# Fitting a nanobody to an acidic, aromatic patch of PagL

A surface that mixes carboxylates with exposed rings poses an awkward chemical problem: a binder must cover the nonpolar faces while replacing the water it strips from the polar groups beside them. The site studied here, on the lipid A 3-O-deacylase PagL from Aeromonas sp. RU39B, was of this kind, with tryptophans and glutamines on strands and acidic residues in neighbouring loops. All structures and effects on binding came from computation, and none was measured.

The target sequence was: MHKVRTTHHIKRLPWIGGFMHNKGVVTAFMLLMAGSQVQAQESAMTLRLGQEFKHSGFDSQTVDIRWQQSVWQWGDSPCGLALGLRAGAMEVESDRAIRVGGGGSAYCQWENWRVWIPLDAIWLSKYRFSHNHDHLDYGGHIQFTSGLGVGYRFADRWLVGYQYEHMSNSNLYDANPGGEFHTLLVSYFF

The starting nanobody was: QVQLVESGGGLVQAGGSLRLSCGASGTTYSITAMGWYRQASGKQRELVASINSIGRTKYADSVKGRFTISRDNAKNTVYLQMNSLKPEDTAVYYCKARKYTLLKPEDYWGQGTQVTVSS

Predicted starting complex, target first:
Amino acid sequence: MHKVRTTHHIKRLPWIGGFMHNKGVVTAFMLLMAGSQVQAQESAMTLRLGQEFKHSGFDSQTVDIRWQQSVWQWGDSPCGLALGLRAGAMEVESDRAIRVGGGGSAYCQWENWRVWIPLDAIWLSKYRFSHNHDHLDYGGHIQFTSGLGVGYRFADRWLVGYQYEHMSNSNLYDANPGGEFHTLLVSYFF
Amino acid sequence: QVQLVESGGGLVQAGGSLRLSCGASGTTYSITAMGWYRQASGKQRELVASINSIGRTKYADSVKGRFTISRDNAKNTVYLQMNSLKPEDTAVYYCKARKYTLLKPEDYWGQGTQVTVSS
């Protein structure tokens, strides 16, 4: 018997699942890419999906979009710096937070391969989450993310890749459990 | 592997202009810079102008103000606009593209195009 023993007509990931399956979101991402002028490929737009893995008692996922612009290249080397802005969401069990911010990324690219180290500051709209009498308190609104990514370029302007993401408030607040995410991504260069 | 095709060389009177083109094909994703070098008879090959992947340029002192390197928005093509040509500019002009295998640079060269400036 399916009783109202829990608050139930809401699935734990409906907006992230809906976000991933939403033809409007996919269409908007594709239209942004299609509307870009063909240039020296100094810019990129990235869609990223992530799964938190540090806190075994909590199920947390992320989605974000990041725009970035290359602003520096060390001479003729394969390495440079980019600046970027990001916006996204994090769902911890049934709770949701918006994540917005930006920062930089150091990168190198050879052949079809690209590696990068991003460093961002972000704002969380919500930083305290609860599940089964447990609490996950990120300490405050301001968080810093760092990571390591690797990707493969194909079809001239596309990249698929993986990025590990570490989130921490750098002890700005009394609590700092941090977050660790596996993320998969697709980027379009323009 | 990168293939470079140069065009636009020839004979011109002093004070004239030429525009060199270099198209790159093949695996061009990782080209980090392109440029032009020249070699006059009996002399060492020298840089004329280069442009990196974010559009920063370098010029030899001897051509500053007269030559302009640029990239085509259609990509993988660089141009050298050569104005106010002098007999001293007579040389074979080579297009170069630079890629990296990890930290090791690999330079690819065109076959060269002759520029002759008559007095």

Residues are numbered sequentially along each chain, without an antibody numbering scheme. In the starting model, the binder's CDR1 reached the target's Gln109 to Asn112, CDR2 lay against Trp72 and Gln73, and CDR3 met the loop from Asp76 to Pro78. Every substitution was in the nanobody, and each variant was built on and compared with the best design so far, called the reference.

## CDR2 and the edge of CDR3

N52Q, in CDR2, left predicted affinity essentially unchanged. Asn52 had hydrogen-bonded to the target's Gln73 and to the backbone of Gly75. The longer glutamine still packed against Gln73 and bonded to the backbone of both residues, so one amide apparently served as well as the other. The starting design remained the reference.

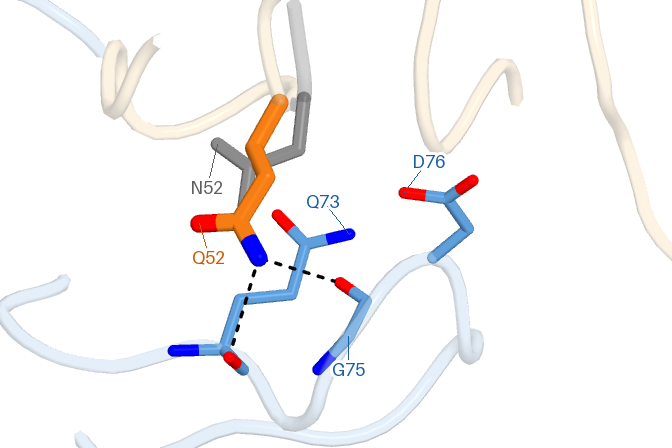
N52Q beside the target's Gln73, Gly75 and Asp76, with the old side chain gray, the new one orange and target residues blue. The close-ups each come from a single predicted structure, whose polar contacts are dashed; the discussion ignores those that don't recur across predictions.

L102F, in CDR3, made no appreciable difference to predicted binding. Leu102 had only grazed the target's Pro78 and Trp110, whereas phenylalanine packed against the tryptophan. The binder's Asn52 meanwhile lost its hydrogen bond to Gln73, which may have offset any benefit. Leucine was retained.

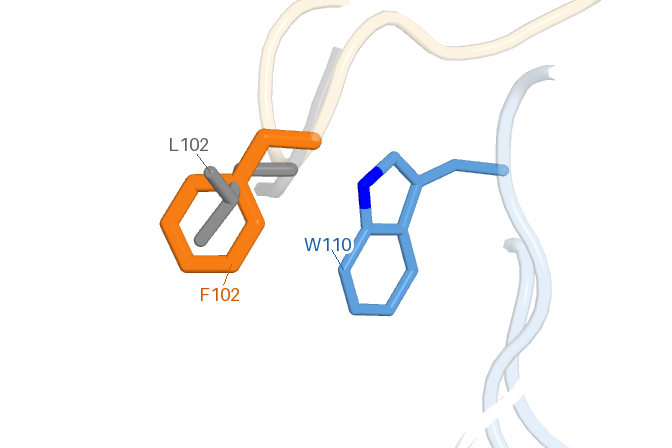
L102F next to the target's Trp110.

S53N, in CDR2, was predicted to strengthen binding. Ser53 had bonded to the target's Gln73 through both backbone and side chain, and asparagine kept only the backbone bond. The binder's Asn52 also lost a bond to Gln73, so the contacts did not explain the gain. This variant became the reference.

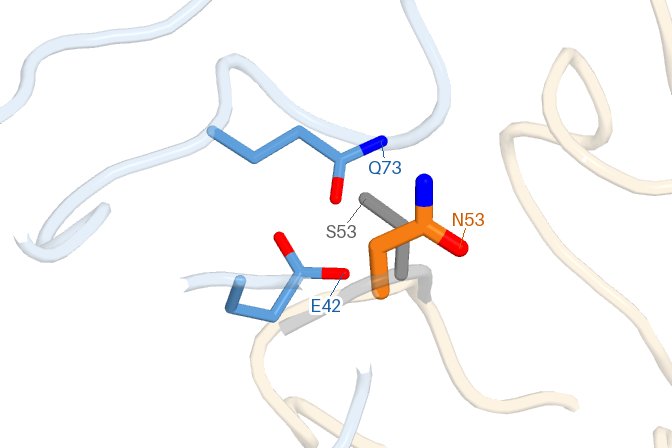
S53N with the target's Glu42 and Gln73.

With I54N/R56S, also in CDR2, predicted affinity fell. Ile54 had packed against the target's Trp72 and Gln73. Asparagine preserved that packing and added hydrogen bonds to Ser70, Gln73 and the Val71 backbone, while serine at 56 gave up the arginine's contact with Trp72. Uncovering the indole or burying an amide could each have been costly, but the pair could not be separated, and neither was kept.

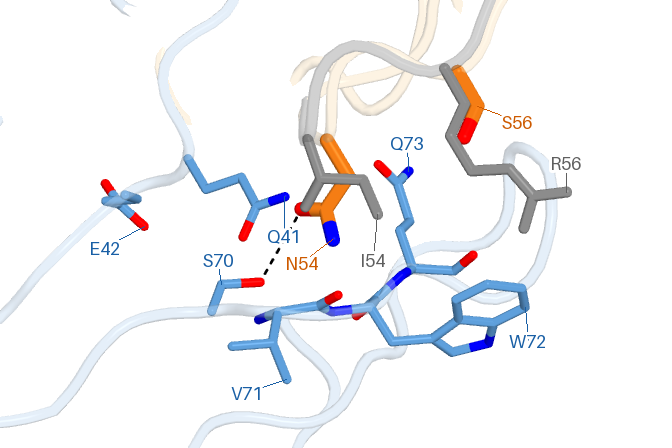
I54N/R56S along the target's Ser70 to Gln73, with Gln41 and Glu42 nearby.

## CDR1 and its neighbouring loops

T32S/I54A, spanning CDR1 and CDR2, was predicted to stabilize the complex. Ser32 kept the threonine's hydrogen bonds to the target's Gln73 and Asp76 backbone but no longer packed on Ser77 and Pro78. Ala54 lay against Ser70, Val71 and Trp72, where isoleucine had touched Trp72 and Gln73. Elsewhere, the binder's Thr28 gained a bond to the target's Asp156, and its Tyr29 backbone one to Arg153. Removing bulk may have let the loops settle closer, although this comparison could not divide the credit. Both substitutions were carried forward.

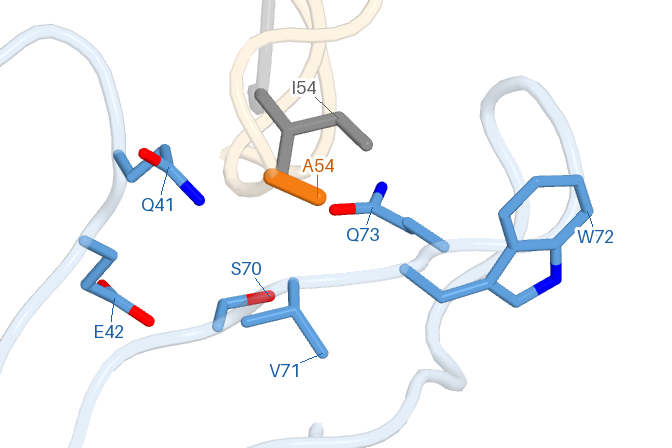
The I54A substitution of this pair, facing the target's Ser70 to Gln73.

Predicted affinity rose with T28F, in CDR1. The threonine's hydrogen bond to the target's Asp156 gave way to one from the Phe28 backbone. The neighbouring Tyr29 left the target's Glu111 and Asn112, packed against Glu42, and bonded to Asp156 and Arg157. Since the phenyl ring had no steady partner itself, it probably acted by repositioning the loop. The reference now included Phe28.

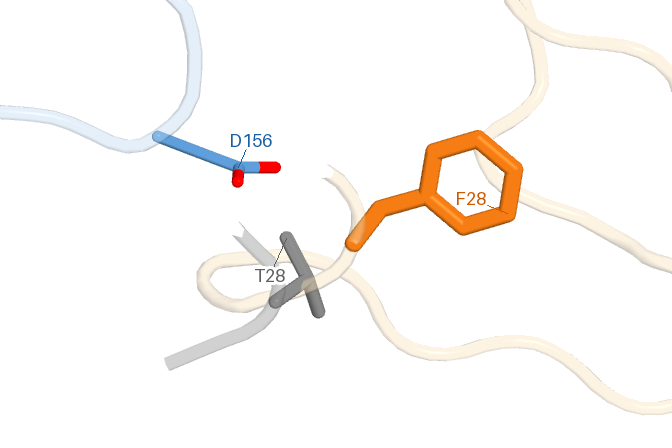
T28F beside the target's Asp156.

## CDR3 and CDR1 around the acidic loops

Y100E, in CDR3, was predicted to weaken binding severely. In the reference, Tyr100 packed against the target's Ser77, Pro78 and Trp110, bonded to the Asp76 backbone, and paired main chain to main chain with Glu111. Glutamate lost the Trp110 contact and the Asp76 bond, and brought a negative charge into an already acidic region. Tyrosine stayed.

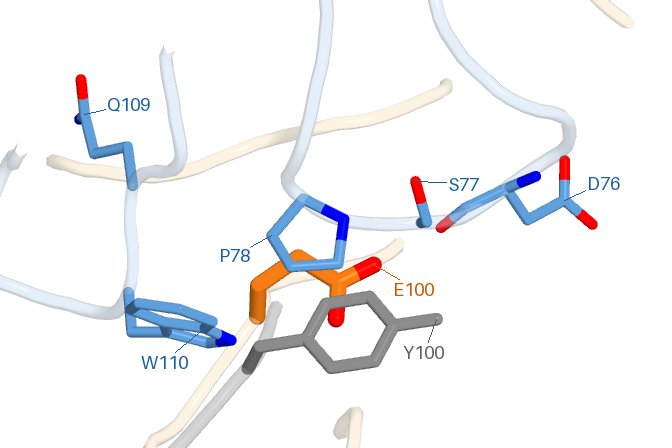
Y100E among the target's Asp76, Ser77, Pro78 and Trp110.

S30E, in CDR1, produced a large decrease in predicted affinity. Ser30 had made only glancing contact with the target, but glutamate pressed against the target's Glu111, plausibly an unfavourable meeting of carboxylates. The backbones of the binder's Phe28 and Tyr29 also lost their bonds to Asp156. The substitution was dropped.

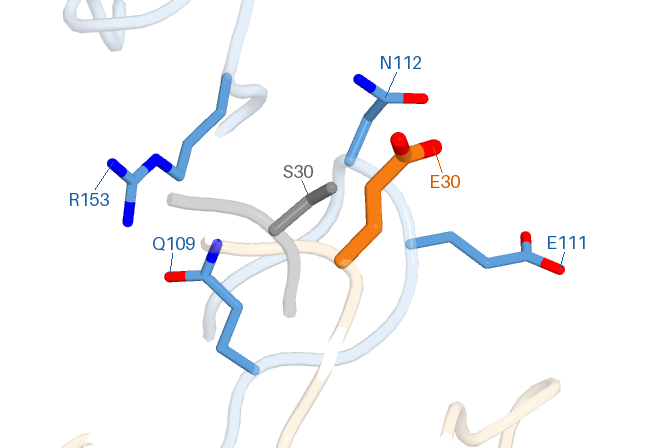
S30E near the target's Gln109, Glu111, Asn112 and Arg153.

The F28H variant was predicted to bind worse and was set aside. Histidine packed against the target's Asp156 in place of the earlier backbone bond. The binder's Tyr29 moved back toward Asn112, losing its Glu42 packing and its bonds to Asp156 and Arg157. Like threonine, the polar ring seemed less able than phenylalanine to hold its neighbour in place.

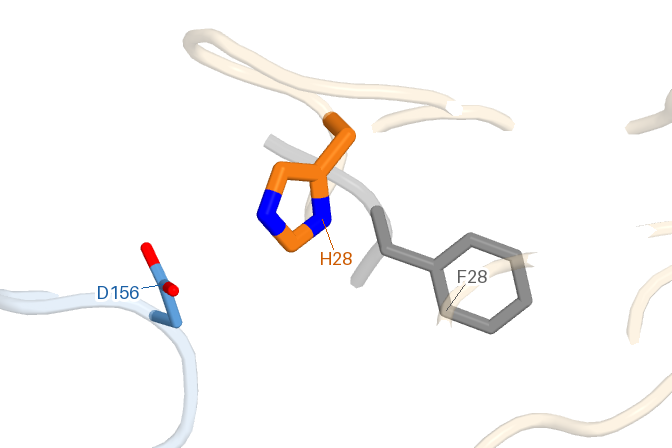
F28H against the target's Asp156.

Y29G, in CDR1, was predicted to destabilize the complex. Tyr29 had lain among the target's Glu42, Asp156, Arg157, Phe189 and Phe190, with a hydrogen bond to Arg157 and others from its backbone to Gln109, Arg153 and Asp156. Glycine merely brushed Arg153 and Asp156. Losing even the backbone bonds suggested that the ring both covered surface and steadied the loop, and Tyr29 was retained.

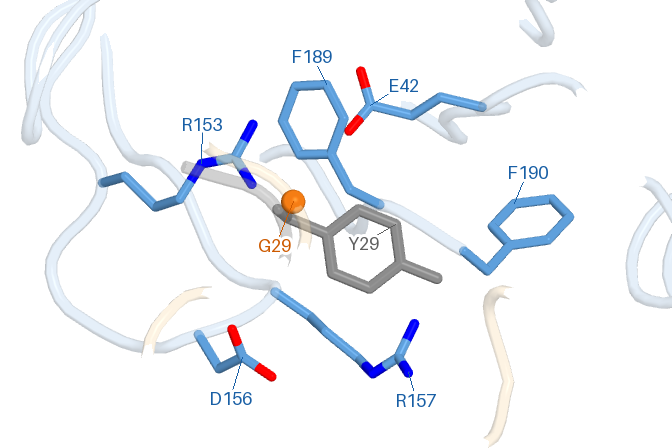
Y29G with the target's Glu42, Arg153, Asp156, Arg157, Phe189 and Phe190.

## The Ser70 to Pro78 segment and its flanks

With A54L, in CDR2, predicted affinity fell steeply. Leucine touched the same stretch as alanine, the target's Ser70 to Gln73, and also reached Glu42. However, the whole nanobody shifted, and CDR1 lost its backbone bonds to Asp156. The extra bulk probably could not fit without displacing the other loops, so alanine was kept.

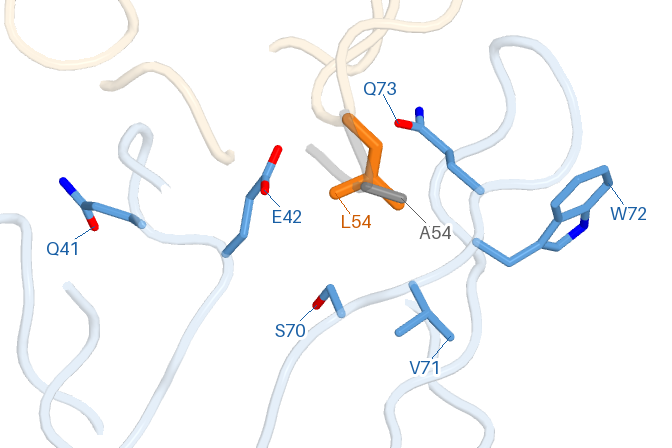
A54L between the target's Glu42 and the strand from Ser70 to Gln73.

Y100S, in CDR3, was predicted to bind much worse. Serine maintained the main-chain pairing with the target's Glu111 and still touched Pro78 and Trp110, but lost Ser77 and the bond to the Asp76 backbone. Its hydroxyl presumably lacked the reach of the tyrosine's, and the result showed that added charge was not needed to disturb this position. The reference was unchanged.

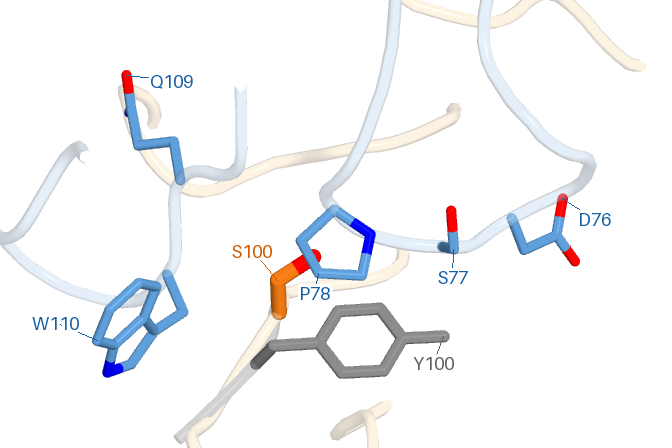
Y100S near the target's Asp76, Ser77, Pro78 and Trp110.

N53D, in CDR2, greatly decreased predicted affinity. In the current reference, Asn53 packed against the target's Glu42 and bonded to it through both side chain and backbone. Aspartate preserved the backbone bonds to Glu42 and Gln73, but replaced the amide's hydrogen bond with a close approach of like charges. The side chains are almost identical in shape, making electrostatics the likely cause. Asparagine stayed.

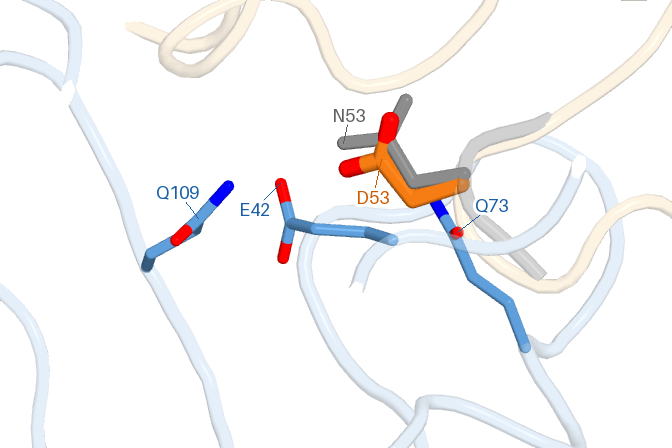
N53D with the target's Glu42, Gln73 and Gln109.

The CDR1 reversion S32T was predicted to weaken binding. Threonine kept the serine's hydrogen bonds and regained packing on the target's Ser77 and Pro78. Yet the binder's Asn53 lost its side-chain bond to Glu42, and Ala54 lost touch with Gln73, as though the methyl group propped the surfaces apart. This isolated a benefit of Ser32, at least in this background, and serine was kept.

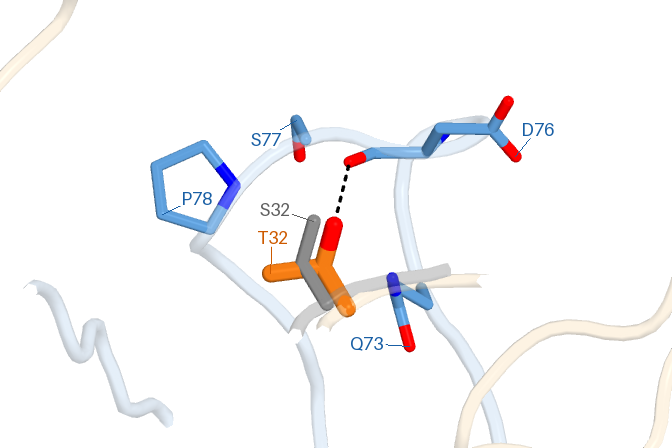
S32T beside the target's Gln73, Asp76, Ser77 and Pro78.

Predicted affinity decreased with Y100Q, in CDR3. Glutamine reproduced the tyrosine's contacts, including the bond to the target's Asp76 backbone, which may be why it cost less than glutamate or serine. Still, the binder's Tyr29 lost its bonds to Asp156 and Arg157, and a flexible amide probably covered Pro78 and Trp110 less well than a ring. It was not adopted.

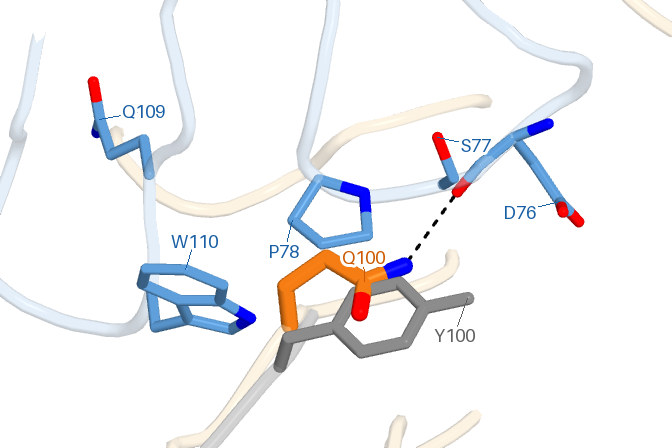
Y100Q against the target's Asp76, Ser77, Pro78 and Trp110.

G26S/N52E, in CDR1 and CDR2, was predicted to destabilize the complex greatly. Position 26 scarcely reached the target's Asp156 before or after. Glu52 lost the asparagine's bonds to the Gln73 and Gly75 backbones and sat close to the negative charge of Asp76. Since glutamine had been tolerated here earlier, charge was a plausible culprit, but CDR1 also lost bonds to Asp156 and Ser26 could not be excluded. Both were discarded.

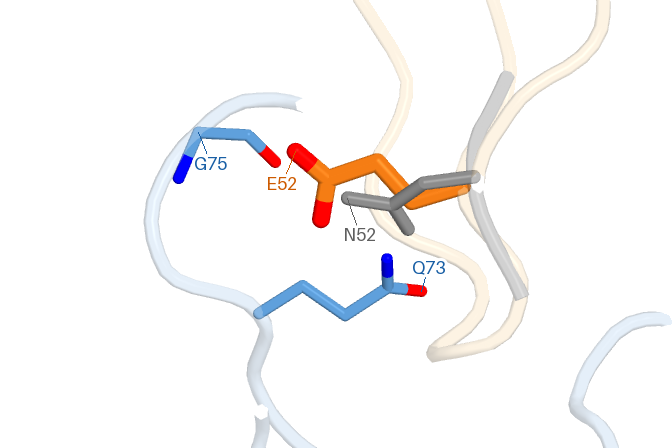
The N52E substitution of this pair, beside the target's Gln73 and Gly75.

Y100L, in CDR3, was predicted to weaken binding drastically and was not kept. The complex could not be modelled reliably, so no new contacts could be assigned. Leucine has neither a flat ring nor a group able to bond to the target's Asp76 backbone, suggesting that hydrophobicity alone was insufficient.

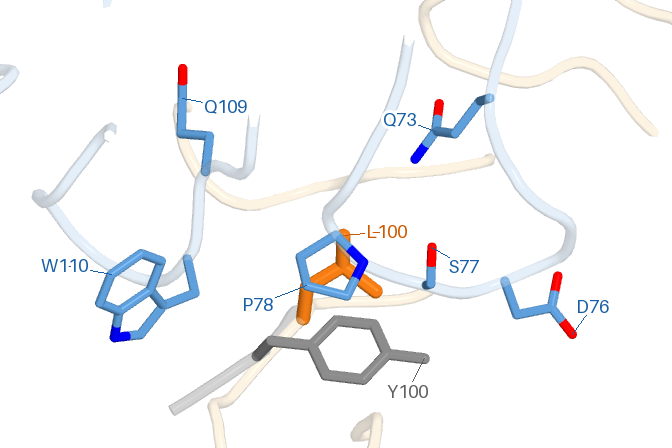
Y100L in an uncertain placement near the target's Asp76, Ser77, Pro78 and Trp110.

## The interface as a whole

The best design was T28F/T32S/S53N/I54A, which had a confidently modelled interface and was predicted to bind far better than the starting nanobody.

Its sequence was: QVQLVESGGGLVQAGGSLRLSCGASGTFYSISAMGWYRQASGKQRELVASINNAGRTKYADSVKGRFTISRDNAKNTVYLQMNSLKPEDTAVYYCKARKYTLLKPEDYWGQGTQVTVSS

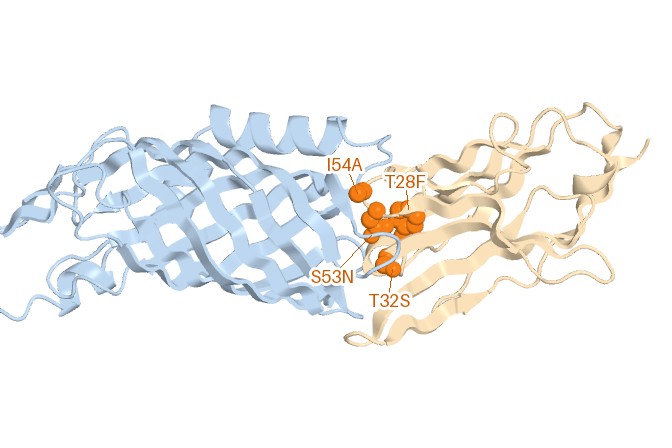
The final complex, with the target pale blue, the binder pale orange and side chains that differ from the start shown as orange spheres.

The predictions favoured a tyrosine at each of two binder positions: Tyr100, packing on the target's Pro78 and Trp110 while bonding to the Asp76 backbone, and Tyr29, lying among Glu42, Arg157, Phe189 and Phe190. Phenylalanine was preferred at 28, apparently to position Tyr29. Against the target's Ser70 to Pro78 segment, the preference was for small side chains, serine at 32 and alanine at 54, with neutral amides at 52 and 53 to bond to the Gly75 backbone and Glu42. The binder's Arg98 salt bridge to Asp76 and its framework contacts through Asn73 also featured in the model but went untested.

Above all, the predictions argued against acidic side chains facing the target's Glu42, Asp76 and Glu111, since every variant that introduced one was predicted to bind far worse. They also disfavoured replacing either tyrosine, or adding bulk at 32 or 54, where extra local packing came with the loss of hydrogen bonds elsewhere.